# An antibody Fv against a beta flower domain

Our target comes from a Chloroflexota protein containing a 4-fold beta flower domain. The site combines beta strands with loops.

Target sequence: MRGVYDRKGEQFAYLQGDKLFTIEGEPTGYLRGEYIVDLQDNRVWRLVGDGLHSLDGSETIGYIGPETQLDYDY

Starting antibody Fv: VH: QVQLQESGPGLVKPSETLSLTCAVSGYSDLDKYPKGWIRQPPGKGLEWIGSIFYGGNTLYNPSLKSRVTISVDTSKNQFSLKLSSVTAADTAVYYCAGSERDLFEFENWGQGTLVTVSS VL: QSVLTQPPSVSAAPGQKVTISCSGSSSNIGADYVSWYQQLPGTAPKLLIYDNNKRPSGIPDRFSGSKSGTSATLGITGLQTGDEADYYCGTPDDSFNGVFGGGTKLEIK

Structure prediction before any mutation:
């Protein structure tokens, strides 16, 4: 599991495999190649390395953090 | 007003572990305060060592990653740096720093502490 | 060698203006935001500019920042002898690493 953080380092989501979840554990999107997409496969953010950016690249949204030991697998 | 203060030995022998502590005051939830360590060899520029942020997550400079550990002790309002297997190249002024608004825009700095690696 | 390139030194007379450049790449300045730090002799660095062009409280408006493409610029007008310092640019890269420029010494002559 990897946390998803804003620029202040506050977690607002988490990534488990290619699935994105809200902090409350609700599915909210996917990681698809170099994009985060919503549940309808619409592109929302561009991933460059571990950085999350607006689609036009004008804003930094936040970062995907390192893998944690609290990963919950089936 | 957030204040940071480094402490630790000013002299470390080669091959040993450099260990520093940063006391943080003026902020009530240290775990949520983005903070890190930056060093500056005498007469040279700034080098980011690593940072620690919410949930105990760490980010380390790739050139130092194998030797660096940063940790936080919220009960003492302190966070620490350990750098193993030091050489003369690790001689530098070490700063702790942080920001209430961003992981990488360091608003608050300690005064710095010189650590010399010498026999 | 720094990932971010700054001129080693610049100089100017009191009352003049200078610019200090910071050249990077699409993986740092081009994708992310730039900060600038002032380091007076014998002191810790001080945040001067954040988020490319914003000033913290207490920084006078004669200090300015800008970013274009993969480069950033610090501008200082109305130079004073107290501005004699080292200046560093900083930015995160796209691998979540903090990066600093090599620093620029400003001499007031």
């Amino acid at each position: 599991m990897r946390g998803v953080y804003d620029r202040k380092g506050e977690q607002f989501a988490y990534l488990q495999g290619d699935k994105l979840f809200t902090i409350e554990g609700e599915p909210t999107g996917y990681l698809r190649g170099e994009y985060i997409v919503d549940l309808q496969d619409n592109r929302v953010w561009r991933l460059v390395g571990d950085g999350l950016h607006s689609l036009d690249g004008s804003e930094t949204i936040g970062y995907i953090g390192p893998e944690t030991q609290l990963d919950y697998d089936y | 007003q957030v204040q940071l203060q480094e402490s630790g030995p000013g002299l470390v022998k080669p091959s040993e572990t450099l260990s520093l502590t940063c006391a943080v005051s003026g902020y009530s939830d240290l775990d949520k305060y983005p903070k890190g360590w930056i060093r500056q060899p005498p007469g040279k520029g700034l080098e980011w060592i690593g940072s620690i942020f919410y949930g105990g997550n760490t980010l380390y400079n790739p050139s130092l990653k194998s030797r660096v550990t940063i940790s936080v002790d919220t009960s003492k309002n302190q966070f620490s740096l350990k750098l193993s297997s030091v050489t003369a190249a690790d001689t530098a002024v070490y700063y702790c720093a942080g920001s209430e608004r961003d992981l990488f825009e360091f608003e608050n700095w300690g005064q710095g502490t010189l650590v010399t690696v010498s026999s | 060698q720094s990932v971010l390139t700054q001129p080693p030194s610049v100089s100017a007379a009191p009352g003049q203006k200078v610019t200090i450049s910071c050249s990077g790449s699409s993986s740092n300045i081009g994708a992310d935001y730039v900060s600038w730090y002032q380091q007076l002799p014998g002191t810790a660095p001080k945040l001067l500019i954040y988020d490319n062009n914003k000033r913290p409280s207490g920084i006078p408006d004669r200090f300015s920042g800008s970013k274009s493409g993969t480069s950033a610029t610090l501008g200082i007008t109305g130079l004073q002898t107290g501005d004699e310092a080292d200046y560093y640019c900083g930015t995160p890269d796209d691998s979540f690493n903090g990066v600093f420029g090599g620093g620029t010494k400003l001499e007031i002559k």

Numbering is sequential along each chain. Every structure here is a prediction, and every statement about binding comes from computation on those structures, not from measurement.

The target presents Tyr5, Gly9, Val48, Gly51, His53, Gly62 and Tyr63 on strands, and Arg7, Lys8, Gly49, Asp50 and Thr60 in loops. We compare each candidate with the baseline, the best design so far.

## Around the target's Tyr5, Tyr63 and Asp50

We begin with heavy-chain p.Asn57Met + light-chain p.Tyr33Lys, which is predicted to weaken binding. Originally, Asn57 in CDR-H2 hydrogen-bonds to the target's Tyr5, while Tyr33 in CDR-L1 rests against target Arg7 and Thr60 and hydrogen-bonds to Tyr63. The candidate has no reliable pose. Methionine lacks the polar amide and lysine could repel Arg7, so either might be responsible.

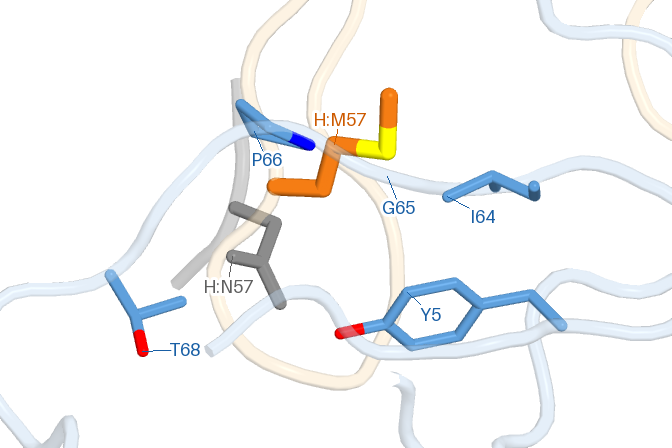
Heavy-chain p.Asn57Met is overlaid on the earlier pose near target Tyr5, with the old side chain gray, the new one orange and target residues blue. The close-ups each come from a single predicted structure, whose polar contacts are dashed; the text follows the consensus of the predictions, so the two can differ.

With light-chain p.Asp94Tyr, the modelled interaction is essentially unchanged. This CDR-L3 position keeps its backbone hydrogen bond to the target's Asp50 and trades contact with Val48 for Gly49, while heavy-chain Pro34 settles against target Lys8. A backbone bond can plausibly accommodate either side chain. We keep the baseline.

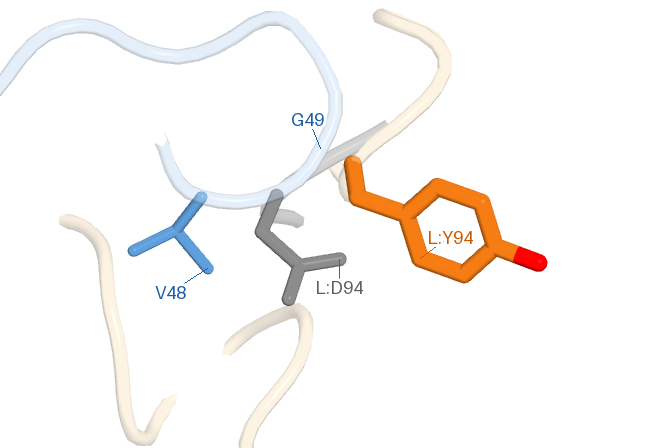
Light-chain p.Asp94Tyr is shown beside target Val48 and Gly49.

Light-chain p.Pro92Gly is predicted to weaken binding. This CDR-L3 proline only grazes the target's Tyr63, yet without it the pose becomes uncertain. Flexible glycine may let the loop lose a useful shape.

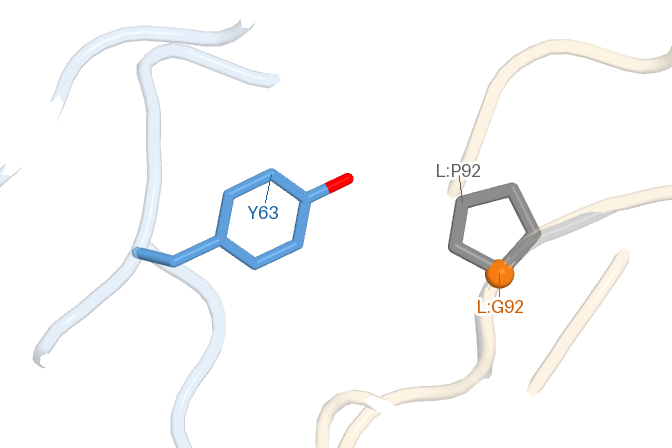
Light-chain p.Pro92Gly is overlaid on the earlier pose near target Tyr63.

## The target's Arg7–Lys8 loop and Asp50

Under heavy-chain p.Asp102Gly, the modelled interaction gets weaker. Asp102 in CDR-H3 forms a salt bridge with the target's Arg7. Glycine has no charge to offer, which may be why no dependable pose emerges.

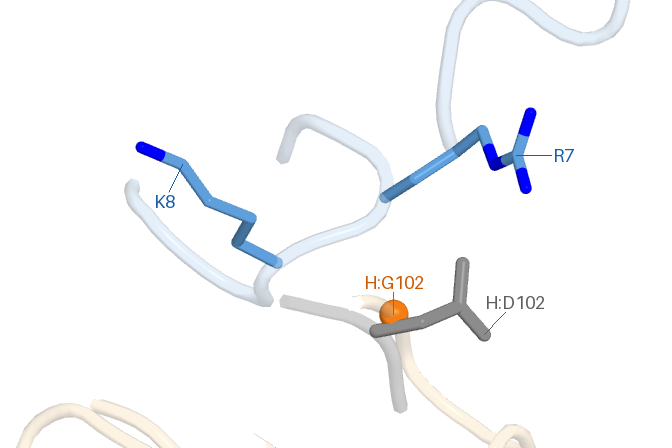
Heavy-chain p.Asp102Gly is overlaid on the earlier pose near target Arg7 and Lys8.

Heavy-chain p.Pro34Gly, in CDR-H1, is predicted to weaken binding too. The baseline's proline merely brushes the target's Lys8, but the glycine candidate cannot be placed with confidence. Again, backbone shape may matter more than direct contact.

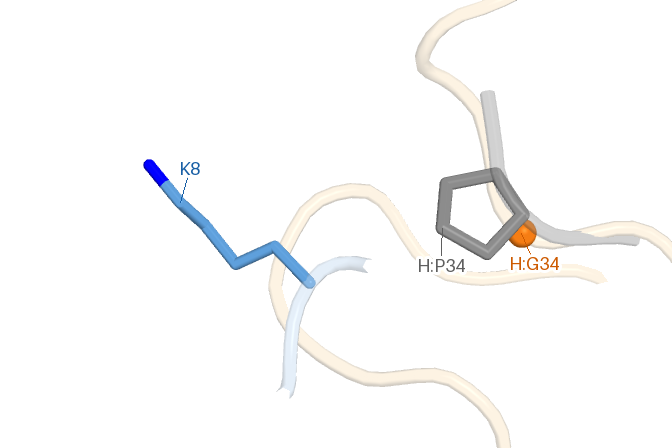
Heavy-chain p.Pro34Gly is overlaid on the earlier pose near target Lys8.

Light-chain p.Ser95His is predicted to strengthen binding and becomes the baseline. In CDR-L3, serine skims the target's Asp50, while histidine holds no consistent contact. However, heavy-chain Pro34 now packs against target Lys8, and light-chain Ala31 against target Val48. The benefit may be indirect, through how the antibody sits.

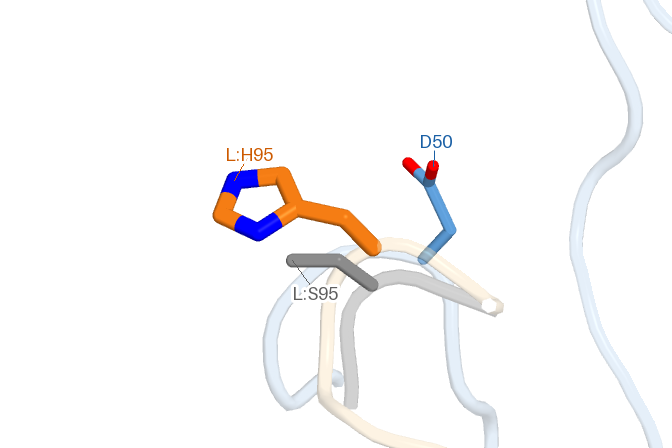
Light-chain p.Ser95His is shown near target Asp50.

With heavy-chain p.Pro34Leu, the modelled interaction gets much weaker. Proline's packing against the target's Lys8 gives way to an uncertain pose. Leucine is also hydrophobic, but it is bulkier and does not constrain the backbone.

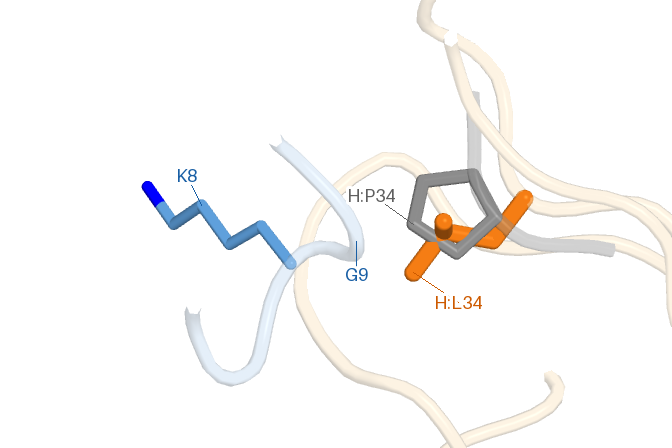
Heavy-chain p.Pro34Leu is shown near target Lys8 and Gly9.

Heavy-chain p.Pro34Asp is likewise predicted to weaken binding sharply. Aspartate could in principle pair with the target's Lys8, but no trustworthy pose results. Small, hydrophobic and acidic replacements all fare worse, suggesting that proline's compact, rigid ring is what suits this position.

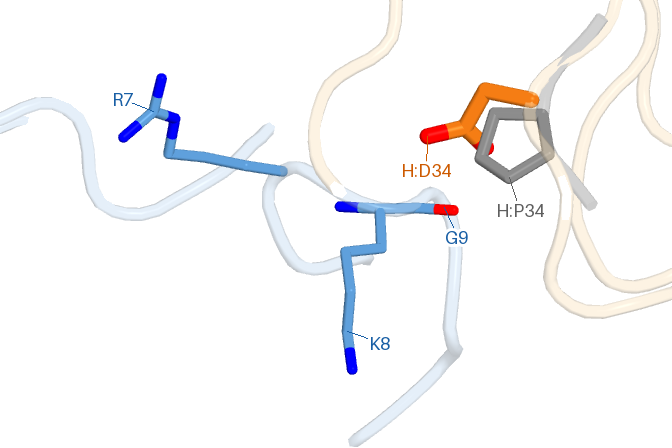
Heavy-chain p.Pro34Asp is overlaid on the earlier pose near target Arg7, Lys8 and Gly9.

## The light chain along the target's Val48 to Thr60

Light-chain p.Asp32Glu is predicted to strengthen binding greatly, and we carry it forward. Aspartate in this CDR-L1 position hydrogen-bonds to the target's Thr60; glutamate reaches His53 as well. Light-chain Ala31 gives up its Val48 contact and its backbone bond to His53, while light-chain His95 gains contact with target Asp50. The extra methylene probably positions the same charge more comfortably.

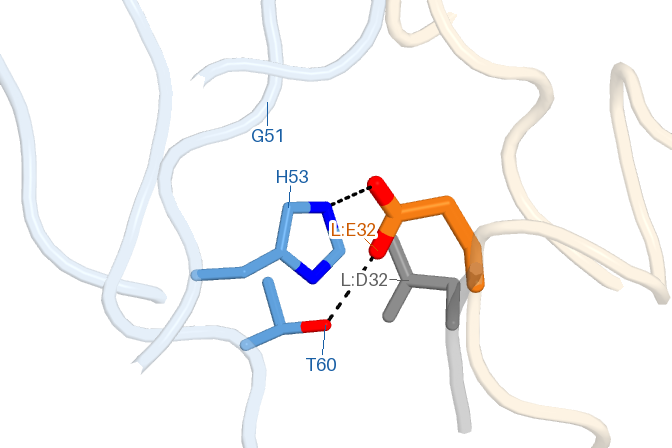
Light-chain p.Asp32Glu is shown with target Gly51, His53 and Thr60.

For heavy-chain p.Arg101Asn + light-chain p.Asp94Tyr, the modelled interaction gets stronger, and both enter the baseline. Position 101 in CDR-H3 stays at the fringe of the target's Arg7 and Lys8, where removing a positive charge may ease repulsion. Tyr94 adds target Val48 to its Gly49 contact and keeps the backbone bond to Asp50, although light-chain His95 and Phe96 stop packing against Asp50. The tyrosine alone was neutral on an earlier baseline, but neither substitution is isolated on this one.

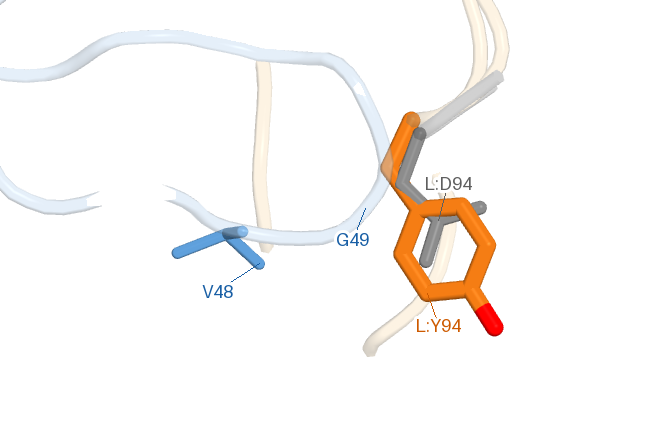
Light-chain p.Asp94Tyr is shown against target Val48 and Gly49.

Light-chain p.Gly30Pro is predicted to weaken binding severely. Neither residue makes lasting contact with the target, so contacts do not explain this. Proline may distort CDR-L1 just ahead of Glu32.

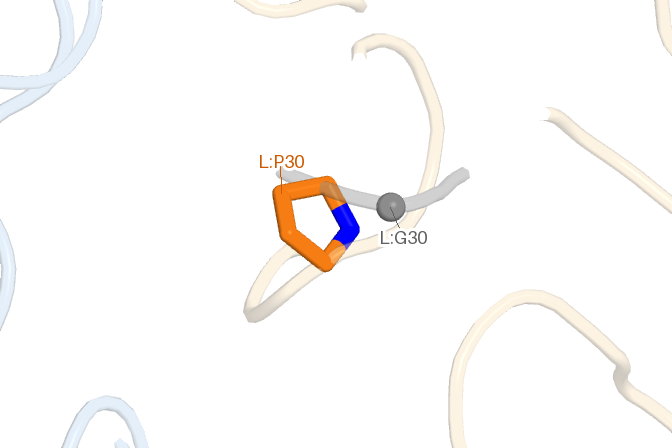
Light-chain p.Gly30Pro is shown, with no target residue close enough to draw.

With light-chain p.Glu32Asp, the modelled interaction gets far weaker. Aspartate keeps the hydrogen bond to the target's Thr60 and packs against it, but loses the bond to His53. Light-chain Ala31 regains its backbone bond to His53, apparently without compensating. This reversal supports the value of the longer side chain.

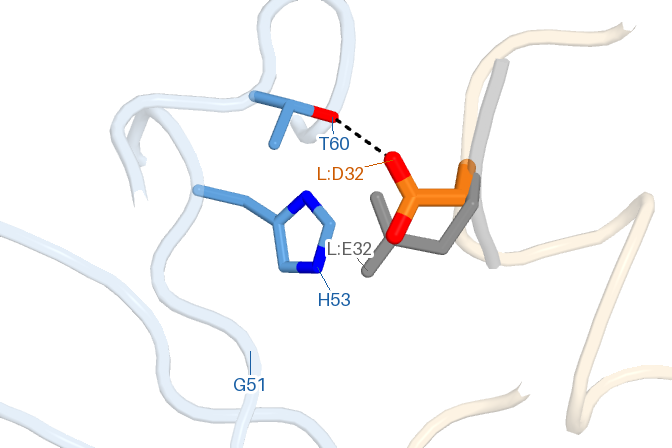
Light-chain p.Glu32Asp is shown with target Gly51, His53 and Thr60.

Light-chain p.Glu32Asp + p.Tyr33Arg is also predicted to weaken binding greatly. The baseline's bonds to target His53 and Thr60, and its aromatic packing against Arg7 and Thr60, give way to an unreliable pose. Arginine could repel the target's Arg7, but the aspartate is already costly alone.

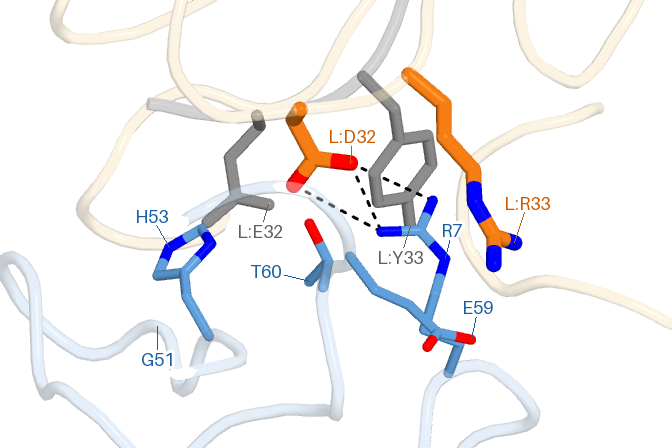
Light-chain p.Glu32Asp + p.Tyr33Arg is shown near target Arg7, His53 and Thr60.

## The heavy chain over the target's Arg7 and Gly9

Heavy-chain p.Leu103Ile + light-chain p.Glu32Asp makes the modelled interaction much weaker. Isoleucine preserves this CDR-H3 position's backbone bond to the target's Arg7 and its contact with Tyr63, but no longer covers Gly9, perhaps because it branches closer to the backbone. Asp32 only grazes target His53 and Thr60. Given the known cost of aspartate, isoleucine's share is unclear.

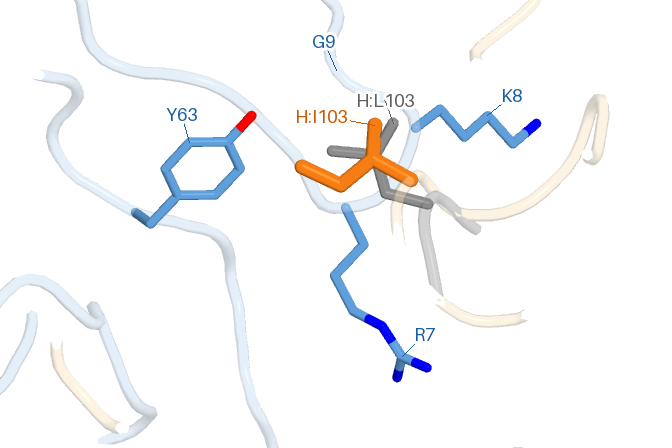
Heavy-chain p.Leu103Ile is shown with target Arg7, Gly9 and Tyr63.

Heavy-chain p.Phe53Leu + light-chain p.Tyr33Arg is predicted to weaken binding considerably. Phe53 in CDR-H2 lies across the target's Tyr5, Gly9 and Tyr63, while Tyr33 lies against target Arg7 and Thr60. With both rings gone, the pose is uncertain. Lost flat packing surface and added positive charge are both plausible causes.

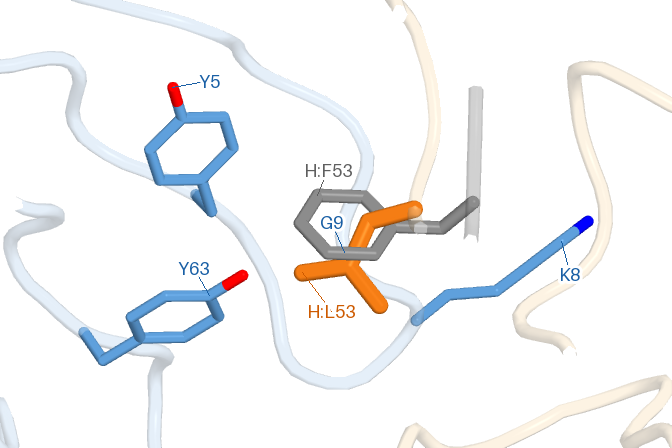
Heavy-chain p.Phe53Leu is shown near target Tyr5, Gly9 and Tyr63.

Heavy-chain p.Asp102Gly, now on the current baseline, leaves the modelled interaction far weaker. The salt bridge to the target's Arg7 dwindles to a glancing contact. Heavy-chain Phe53 also loses target Tyr5, and heavy-chain Leu103 loses target Gly9, suggesting that the bridge helps seat the surrounding packing.

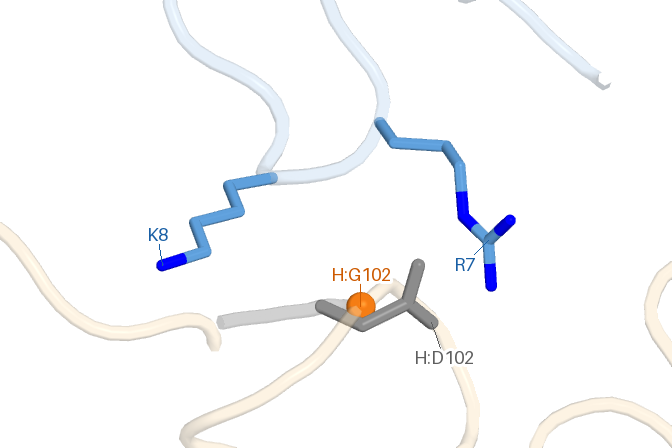
Heavy-chain p.Asp102Gly is shown near target Arg7 and Lys8.

## CDR-L1 beside the target's His53

Light-chain p.Gly30Pro + p.Glu32Asp is predicted to weaken binding steeply, as each substitution does alone. Position 30 still has no stable target contact. Here Asp32 does hydrogen-bond to both target His53 and Thr60, and packs against His53, so the contacts do not account for the loss. Making those bonds is evidently not enough.

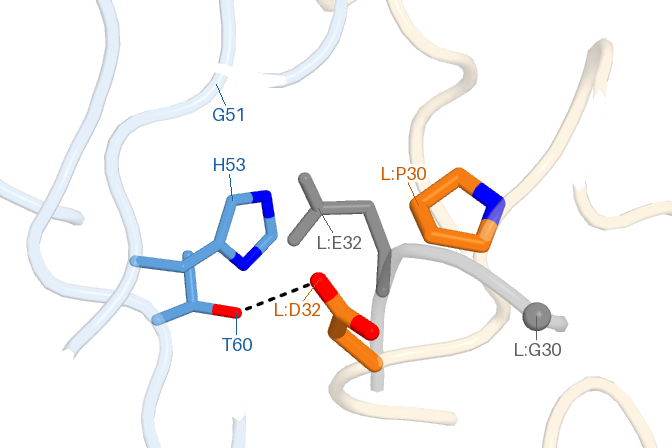
Light-chain p.Gly30Pro + p.Glu32Asp is shown with target Gly51, His53 and Thr60.

Light-chain p.Ala31Thr is predicted to leave binding about the same. Alanine sits loosely by the target's Val48, His53 and Thr60; the larger threonine packs against Val48 and His53, with a backbone hydrogen bond to His53. The added contacts bring no clear computed gain, and the baseline keeps alanine.

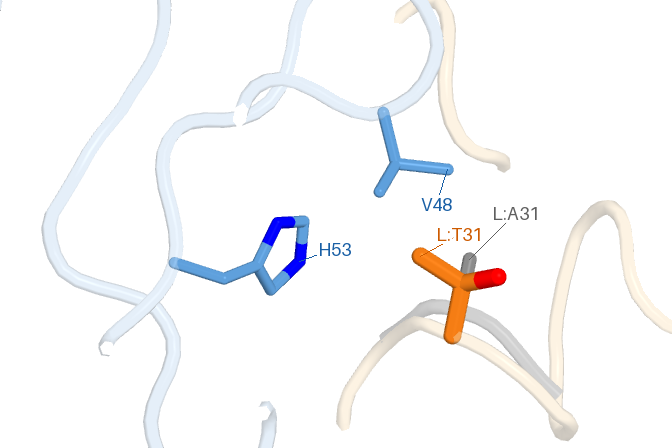
Light-chain p.Ala31Thr is shown beside target Val48 and His53.

## The whole interface

The best design carries heavy-chain p.Arg101Asn and light-chain p.Asp32Glu + p.Asp94Tyr + p.Ser95His. Its interface is modelled with confidence, and it is predicted to bind far more strongly than the starting antibody.

Final sequences: VH: QVQLQESGPGLVKPSETLSLTCAVSGYSDLDKYPKGWIRQPPGKGLEWIGSIFYGGNTLYNPSLKSRVTISVDTSKNQFSLKLSSVTAADTAVYYCAGSENDLFEFENWGQGTLVTVSS VL: QSVLTQPPSVSAAPGQKVTISCSGSSSNIGAEYVSWYQQLPGTAPKLLIYDNNKRPSGIPDRFSGSKSGTSATLGITGLQTGDEADYYCGTPDYHFNGVFGGGTKLEIK

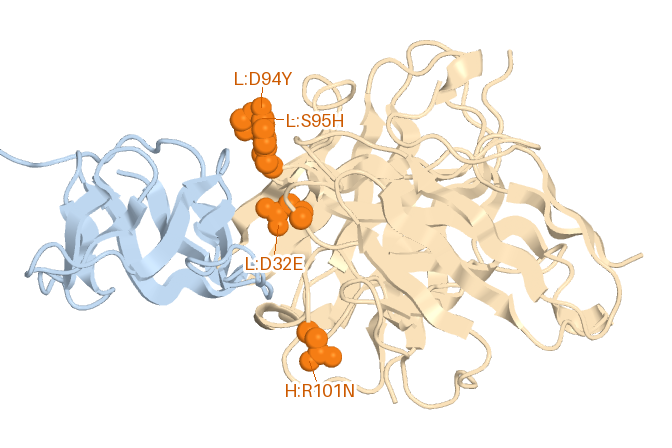
The final complex shows the target in pale blue, the antibody in pale orange and the side chains that differ from the start as orange spheres.

So what does this target want? The predictions favor acidic side chains around its Arg7: heavy-chain Asp102, whose removal is costly on both baselines, alongside the untested heavy-chain Glu105 and light-chain Asp51. At the target's His53 and Thr60, they clearly favor the reach of light-chain Glu32.

The final model covers the target's Tyr5, Gly9 and Tyr63 with hydrophobic side chains, chiefly heavy-chain Phe53 and Leu103, joined at Tyr63 by light-chain Phe96. Light-chain Tyr33 lays its ring against target Arg7 and Thr60. Phe53, Leu103 and Tyr33 were changed only in combinations, so their individual importance is less certain. At the target's Val48 to Asp50, light-chain Tyr94 supplies packing and a backbone bond, and light-chain His95 hydrogen-bonds to Asp50 in the final model.

The predictions also favor keeping the residues that probably shape the loops: heavy-chain Pro34 and light-chain Gly30 and Pro92. They argue against shortening light-chain Glu32 and, more tentatively, against placing positive charge beside the target's Arg7.